The target is an Hsp20/alpha crystallin family protein from Thermodesulfobacteriota: MARDWFWLSCRHEIDRLFDTLVHTAWGQAPGAAPAWSPAVDVVEEDDRYRIEMDLPGVETNDLNITAEPGALRIEGVRRRRLPGGGTRQHLSERPAGPFRRSFRLPSDADPNTVRARLRDGVLVVEIGKRG

The starting binder is a nanobody: QVQLVESGGGLVQAGGSLRLSCAASGITFNKYIMAWYRQDPGKQRALVARINNAGYTNYDDSVKGRFTISRDNAKNTVHLQMNSLKPEDTAVYYCNAEAILGDDEYWGQGTQVTVSS

Predicted complex (target, then binder):
């Protein structure tokens, strides 16, 4: 039985490419931060799929998870820290702002079983398989 | 304070219809999977129908084709349209909200549905 393991990267790469093209549009100064795209691992188990996503500094209220037949969307925002009075920022490498990852789900993934937990900066999303 | 308040239960003759409603407050409604369960006396609650935040539904086999679950995210309500009712559908029906993120789960107090032959 062949599974389409490679569905995971298509929409993500398309979303990144689209954002890059818009922000580097002709004549605009480069001011956009690098595309913020949380890293993920996807694991298949006997009765479920598990997605683990690095979201350090992201709060549960700033996350939204939506599952449909064939698709999973995880989106949210890592809040920017604004310098206060008397603060000078000498280096700013940590990505901030909105993020979105979209995944194509195998046909046996049941969208109504999607459950997630965010702990220690890692989001774990589990999706059960249909019988 | 989270509240799930069911309404629309009652007595109906076999073959008839009822529409259950559940109003949710105190949650961010679109972050929850909504469901209806029913409980016969002396038994555990059993799933009747479920609808996630995108509107995707499942049904128990015993009610497919007769019951329809729906949700209105603007009004924070979930409904169960029950058609072609049978005496076997007699139960207390409970509204359930289960968080997609985290472990939160809430139950309504239930509404009685009685289907007479």
């Amino acid at each position: 039985m062949a599974r389409d393991w490679f569905w995971l990267s298509c929409r993500h790469e398309i979303d990144r490419l689209f954002d890059t093209l818009v922000h580097t549009a002709w004549g605009q100064a480069p001011g956009a931060a690098p595309a913020w795209s949380p890293a993920v691992d996807v694991v298949e188990e006997d009765d479920r799929y598990r997605i683990e996503m690095d979201l350090p500094g992201v709060e549960t209220n700033d996350l939204n998870i939506t599952a449909e037949p064939g698709a999973l969307r995880i989106e949210g925002v890592r809040r920017r820290r604004l310098p206060g009075g008397g603060t000078r920022q000498h280096l700013s490498e940590r990505p901030a702002g909105p993020f979105r990852r979209s995944f194509r789900l195998p046909s046996d993934a049941d969208p109504n079983t999607v459950r997630a937990r965010l702990r220690d900066g890692v989001l774990v999303v589990e999706i059960g398989k249909r019988g | 304070q989270v509240q799930l308040v069911e309404s629309g239960g009652g007595l109906v003759q076999a073959g008839g219809s009822l529409r259950l409603s559940c109003a949710a407050s105190g949650i961010t409604f679109n972050k929850y999977i909504m469901a209806w369960y029913r409980q016969d006396p002396g038994k555990q609650r059993a799933l009747v129908a479920r609808i996630n935040n995108a509107g995707y539904t499942n049904y128990d086999d015993s009610v497919k084709g007769r019951f329809t679950i729906s949700r209105d995210n603007a009004k924070n309500t979930v409904h169960l349209q029950m058609n072609s009712l049978k005496p076997e559908d007699t139960a207390v029906y409970y509204c359930n909200a289960e968080a997609i993120l985290g472990d939160d789960e809430y139950w309504g107090q239930g509404t009685q549905v009685t289907v007479s032959s």

The site comprises target residues Thr60 to Pro69 and Asp110 to Ala116, both part strand and part loop, with Leu123 and Arg130. Numbering is sequential along each chain and follows no antibody scheme. All structures and binding effects described here are computed predictions, not experimental findings. Each trial modifies the parent sequence, meaning the best design so far. Replaced residues belong to the binder, and their contact partners to the target.

The first trial is L101V in CDR3, where Leu101 rests against Thr60, Leu63, Ala116 and Arg117. The replacement counts as a predicted gain in binding and is carried forward. Val101 keeps Thr60 and Ala116 and meets Ile65, suggesting that a shorter hydrophobic side chain sits more comfortably between these target segments.

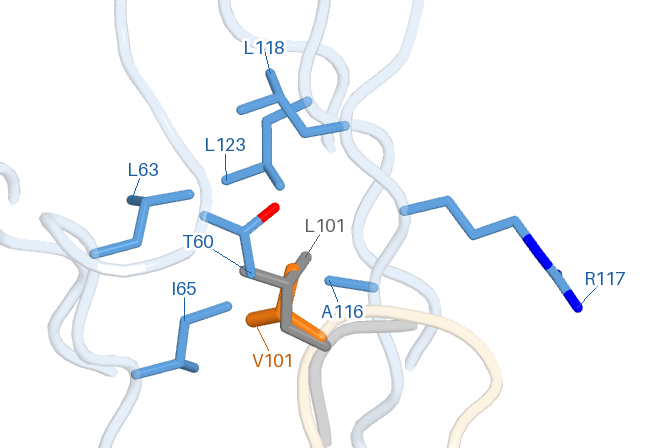
L101V near target Thr60, Leu63, Ile65 and Ala116, with the old side chain gray, the new one orange and target residues blue. The close-ups each come from a single predicted structure, whose polar contacts are dashed; the text counts only contacts that most of the models share.

Trial 2 combines N53E and A54R in CDR2. Asn53 hydrogen-bonds to the Ile65 backbone, and Ala54 contacts Glu68. The pair likely makes a looser binder than the parent sequence. Glu53 shifts to Thr66 and the Ala67 backbone, while Arg54 reaches Trp26 and Thr66 and forms a salt bridge with Glu68. These additions may not repay the lost Ile65 bond, although the two effects cannot be separated.

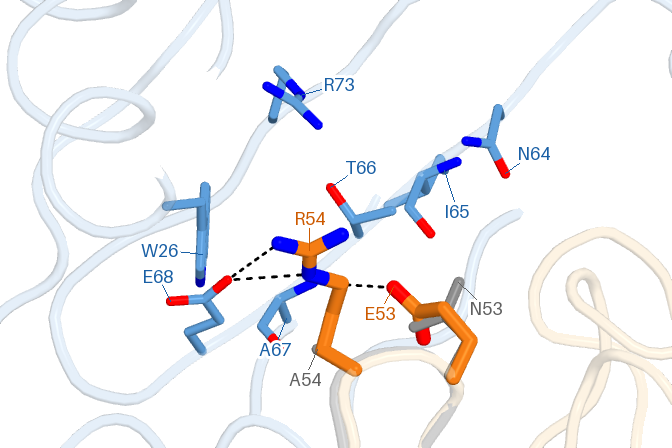
N53E and A54R beside target Trp26 and Ile65 to Glu68.

Trial 3 tests I33L with Y56K. Ile33 in CDR1 only grazes Arg115. Tyr56 in CDR2 lies against Pro69, Pro111 and Asn112, hydrogen-bonding to Arg130 and, through its backbone, to Asn112. The combination is predicted to be detrimental to binding. Leu33 remains peripheral, and binder Arg50 loses contact with Asn112. Lys56 keeps most of the tyrosine's contacts but brings positive charge near Arg130, so repulsion may contribute.

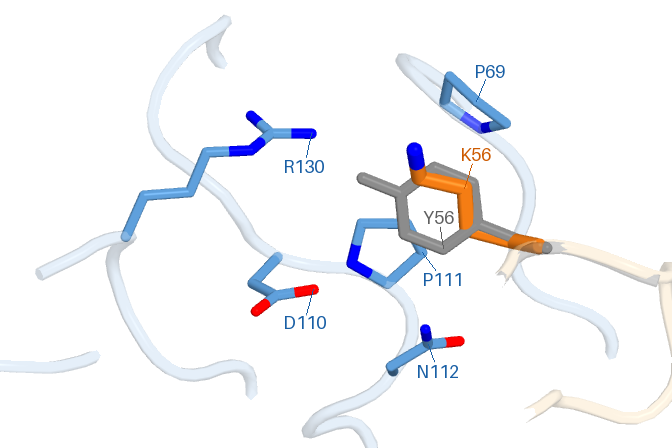
Y56K among target Pro69, Pro111, Asn112 and Arg130.

Trial 4 is G102F in CDR3, where Gly102 forms a backbone-to-backbone hydrogen bond with Ala116. The computed outcome is a large loss of binding. Phe102 retains that bond and adds contact with Thr60, so the contacts do not explain the loss. The loop may need glycine's small size or conformational freedom.

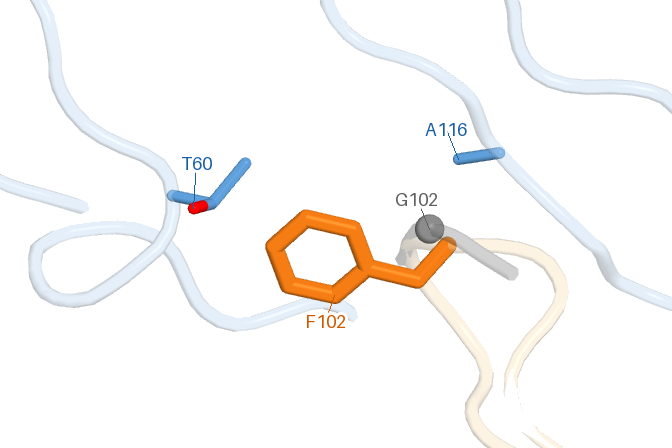
G102F with target Thr60 and Ala116.

Trial 5 pairs K31R with the reversion V101L. Lys31 in CDR1 hydrogen-bonds to the backbone of Asn61 and Leu63, and Val101 touches Thr60, Ile65 and Ala116. In the modelled complex, the change reduces affinity. Arg31 keeps only Asn61, Leu101 resumes its original contacts, and binder Asp103 loses a salt bridge to Arg117. Given the first trial, the leucine is a plausible cause.

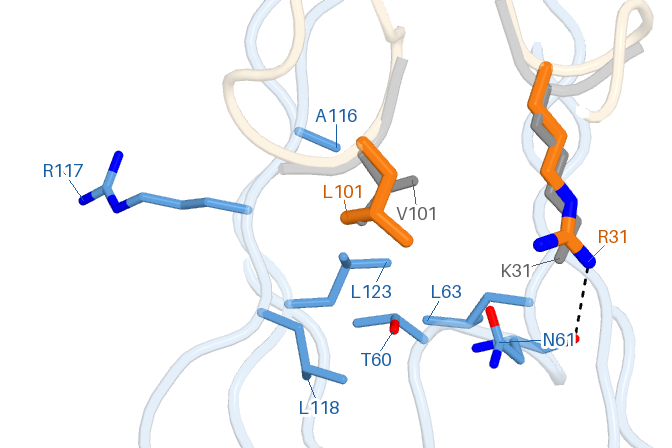
K31R and V101L near target Thr60, Asn61, Leu63 and Ala116.

Trial 6 introduces A54L and Y56F, altering the alanine beside Glu68 and the tyrosine bonded to Asn112 and Arg130. This variant is expected to bind less strongly than the parent sequence. Leu54 contacts Thr66 and Ala67 instead of Glu68, and Phe56 keeps its packing without the hydrogen bonds. Greater hydrophobicity may suit this partly charged surface poorly, but neither replacement is isolated.

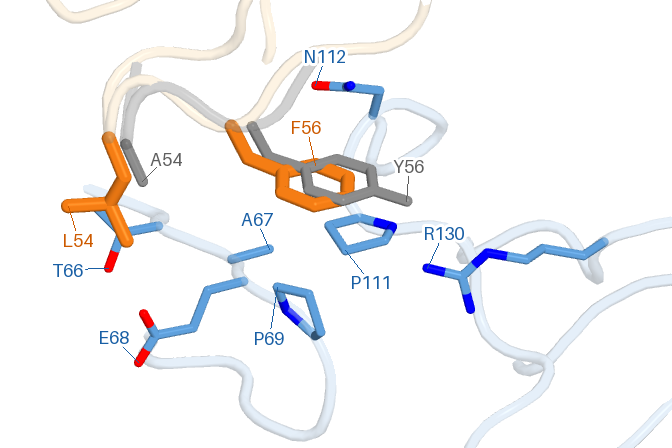
A54L and Y56F with target Thr66 to Pro69, Asn112 and Arg130.

Trial 7 is N52K in CDR2. Asn52 hydrogen-bonds to the Ala67 backbone and, through its own backbone, to Asn112. The replacement ranks as a major predicted setback for binding. The complex cannot be modelled reliably, so no new contacts can be assigned. A long, charged lysine probably does not fit where the compact amide links the two target segments.

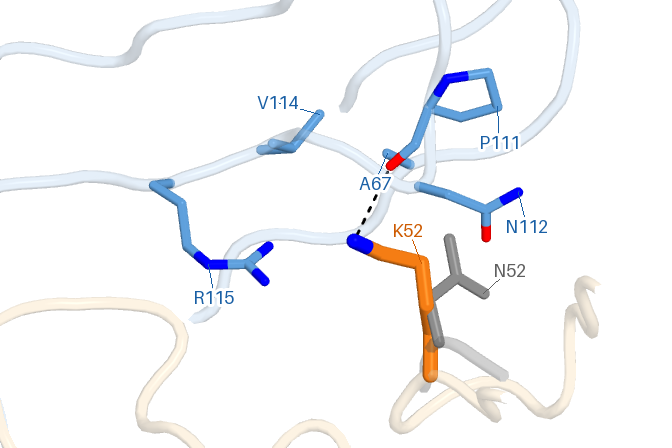
N52K near target Ala67, Pro111 and Asn112.

Trial 8 is D103N, at the CDR3 aspartate that forms a salt bridge with Arg117. It likely leaves the binder neither tighter nor looser, and the parent sequence stands. Asn103 makes only marginal contact with Arg117, implying that the charge pair contributes little.

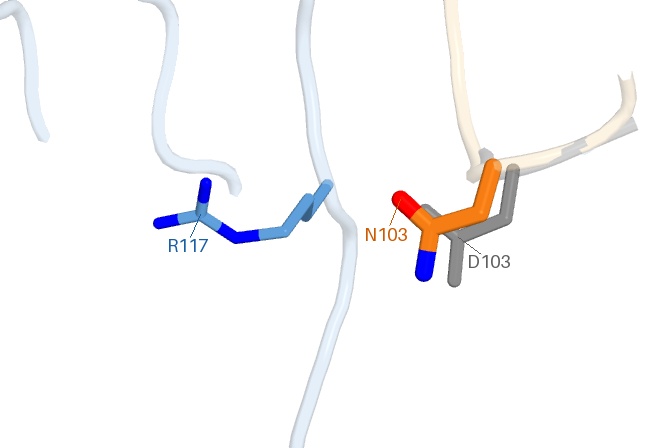
D103N beside target Arg117.

Trial 9 combines Y56E and G102L, replacing the tyrosine between Pro69 and Arg130 and the glycine paired with Ala116. Together they are predicted to be highly detrimental to binding. Glu56 touches only Glu68 and Pro69, and binder Arg50 leaves Asn112. Leu102 keeps the backbone bond and meets Thr60, as phenylalanine does, so bulk at 102 is again suspect.

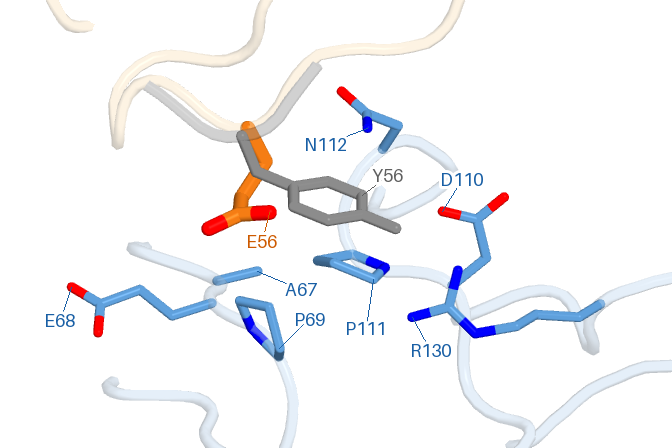
Y56E with target Glu68, Pro69, Asn112 and Arg130.

Trial 10 tests Y56E alone, again removing the ring that contacts Pro69, Pro111 and Asn112. The computed outcome is essentially no change in binding, and the replacement is not kept. Glu56 lies against Glu68, Pro69 and Pro111 without the tyrosine's hydrogen bonds, which therefore appear dispensable. This points to G102L as the main liability in trial 9.

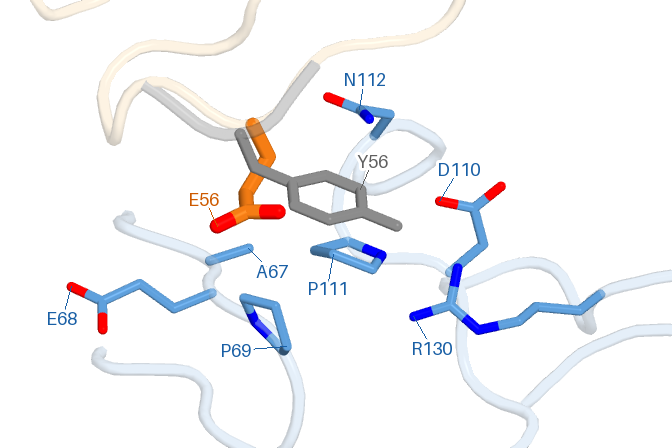
Y56E alone, near target Glu68, Pro69, Pro111 and Arg130.

Trial 11 is I33Y, at the isoleucine that just brushes Arg115. In the modelled complex this enhances affinity, and it enters the parent sequence. Tyr33 presses against Asn112 and Val114 and hydrogen-bonds to the backbone of Pro111 and Val114, while binder Arg50 loses its packing with Asn112. A longer side chain with a polar tip may suit this target loop better than isoleucine.

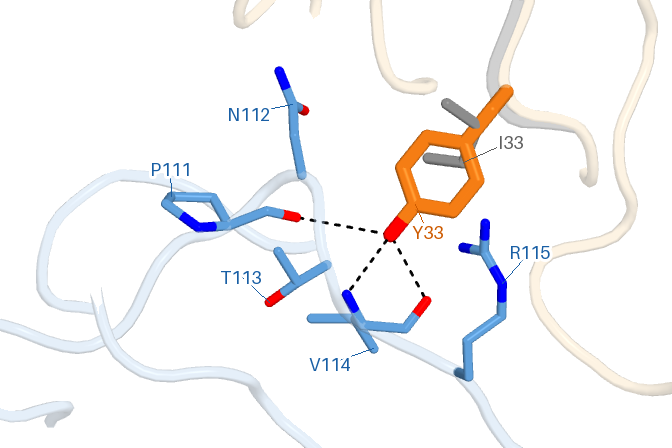
I33Y against target Pro111 to Arg115.

Trial 12 joins V101P and D103T. Val101 now contacts Thr60, Leu63, Ile65 and Ala116, and Asp103 pairs with Arg117. The variant is expected to bind far less strongly than the parent sequence. Pro101 moves to Val114 and forms a backbone bond with Ala116, which Thr103 scarcely reaches. Binder Tyr33 shifts toward Ile65 and Ala67. Proline's rigid backbone may displace the binder, though the threonine could share responsibility.

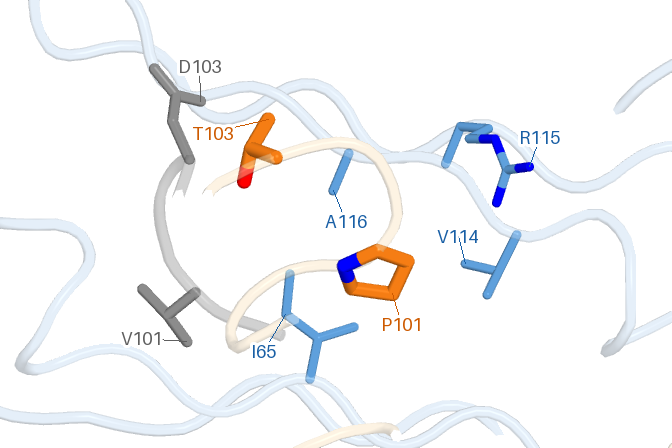
V101P and D103T near target Ile65, Val114 and Ala116, with the old binder superimposed on the new pose.

Trial 13 is V101Y, at the same valine among Thr60, Leu63, Ile65 and Ala116. It amounts to a heavy predicted loss of binding. Tyr101 touches the same residues, but hydrogen bonds disappear from binder Lys31 to Asn61 and from binder Tyr56 to Asn112. The ring is probably too large and disturbs the wider interface, consistent with the preference for valine over leucine.

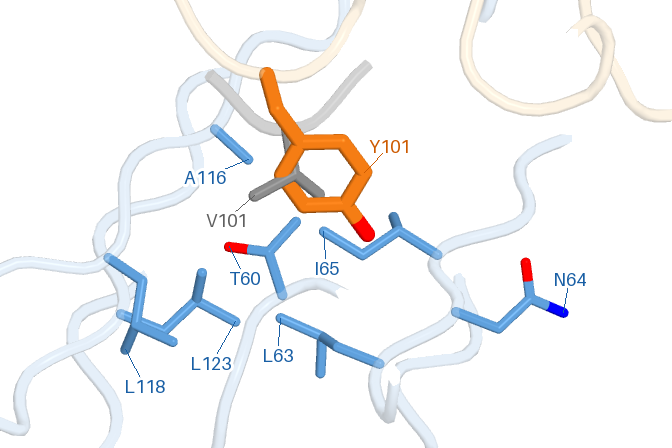
V101Y among target Thr60, Leu63, Ile65 and Ala116.

Trial 14 pairs A54N with G102S, where Ala54 touches Glu68 and Gly102 bonds to the Ala116 backbone. The result is likely a looser binder. Asn54 hydrogen-bonds to Glu68 and Ser102 preserves the backbone pairing, but binder Asn52 loses a bond to Asn112. Even a small side chain may be unwelcome at 102, although A54N could also be the cause.

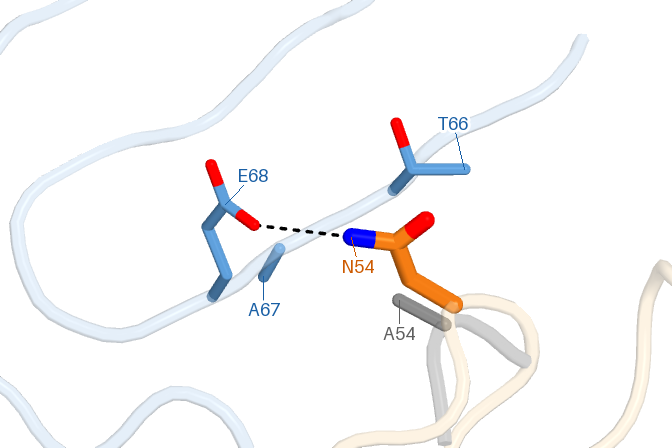
A54N beside target Thr66, Ala67 and Glu68.

Trial 15 is K31R alone, with Lys31 now bonded to the backbone of Thr60, Asn61 and Leu63. The replacement is predicted to be neutral for binding and is not adopted. Arg31 keeps the bonds to Asn61 and Leu63, suggesting that either basic side chain can serve the backbone carbonyls. This further implicates V101L in trial 5.

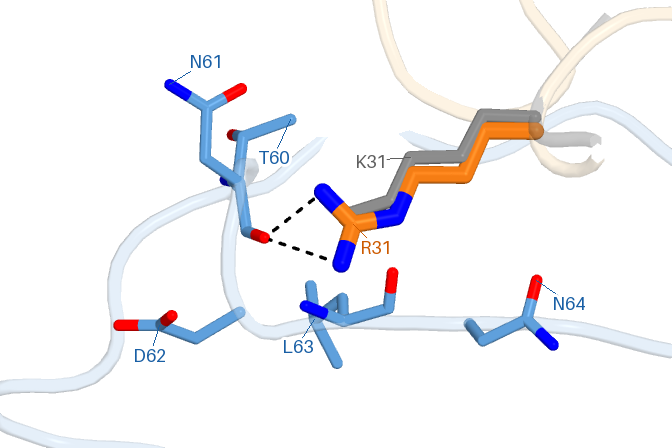
K31R along target Thr60 to Asn64.

Trial 16 combines R50K and T57A in CDR2, where both original residues lie at the fringe of Asn112. The computed outcome is an improvement in binding, and both are carried forward. Lys50 hydrogen-bonds with Asn112, involving the backbone of each residue, while Ala57 remains marginal. These bonds could explain the gain, but neither replacement is tested alone.

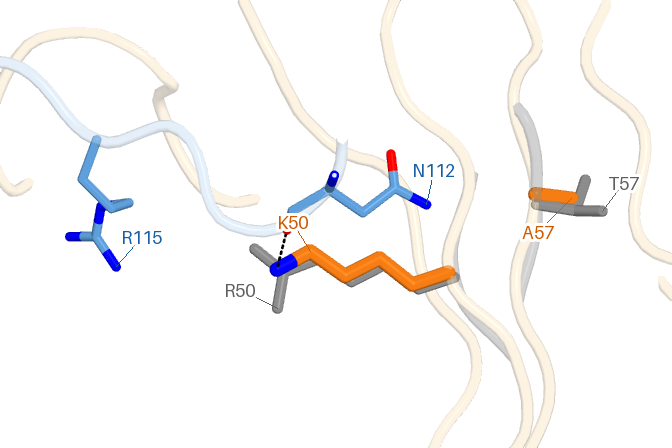
R50K and T57A near target Asn112 and Arg115.

Trial 17 is Y33R. Tyr33 contacts Asn112 and Val114 and bonds to the Val114 backbone. The change is affinity-neutral in the modelled complex, so tyrosine stays. Arg33 only skims Asn112, and the bonds from binder Lys50 and Asn52 to that residue rearrange. The contacts do not explain this tolerance, which cautions against crediting the tyrosine's particular bonds for its earlier gain.

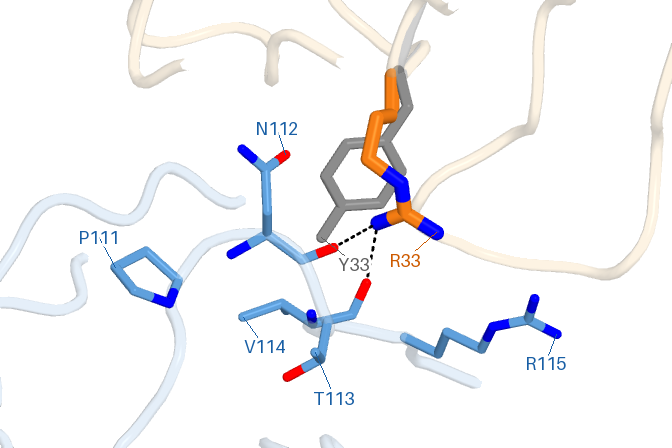
Y33R beside target Pro111 to Arg115.

The best design carries I33Y, R50K, T57A and L101V. It has a confidently modelled interface and is predicted to bind far better than the starting nanobody: QVQLVESGGGLVQAGGSLRLSCAASGITFNKYYMAWYRQDPGKQRALVAKINNAGYANYDDSVKGRFTISRDNAKNTVHLQMNSLKPEDTAVYYCNAEAIVGDDEYWGQGTQVTVSS

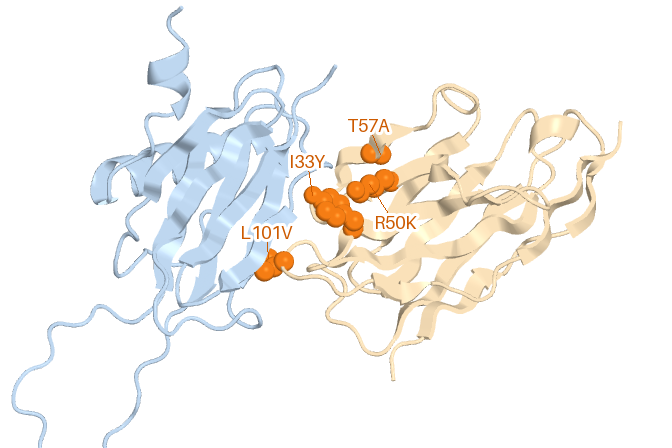
The final complex, with the target pale blue, the binder pale orange and side chains that differ from the start as orange spheres.

The predictions favor a binder that hydrogen-bonds extensively to this target's backbone. In CDR3, Ile100 and Gly102 pair with target Ala116, and Glu98, never varied, forms a salt bridge with Arg115. Between them, position 101 prefers a compact hydrophobic residue, valine, facing Thr60, Ile65 and Ala116. In CDR2, Asn52 and Asn53 supply short polar side chains to the backbone of target Ala67 and Ile65, with Ala54 beside Glu68. Around target Asn112, the favored arrangement is a long, polar-tipped residue at 33, tyrosine or arginine, and Lys50 together with Ala57. Position 31 accepts lysine or arginine, 56 tyrosine or glutamate, and 103 aspartate or asparagine.

The predictions most clearly disfavor bulk at binder positions 101 and 102 and lysine at 52. Proline at 101, serine at 102, glutamate at 53, larger residues at 54 and lysine or phenylalanine at 56 also warrant caution, although each appears only alongside another replacement.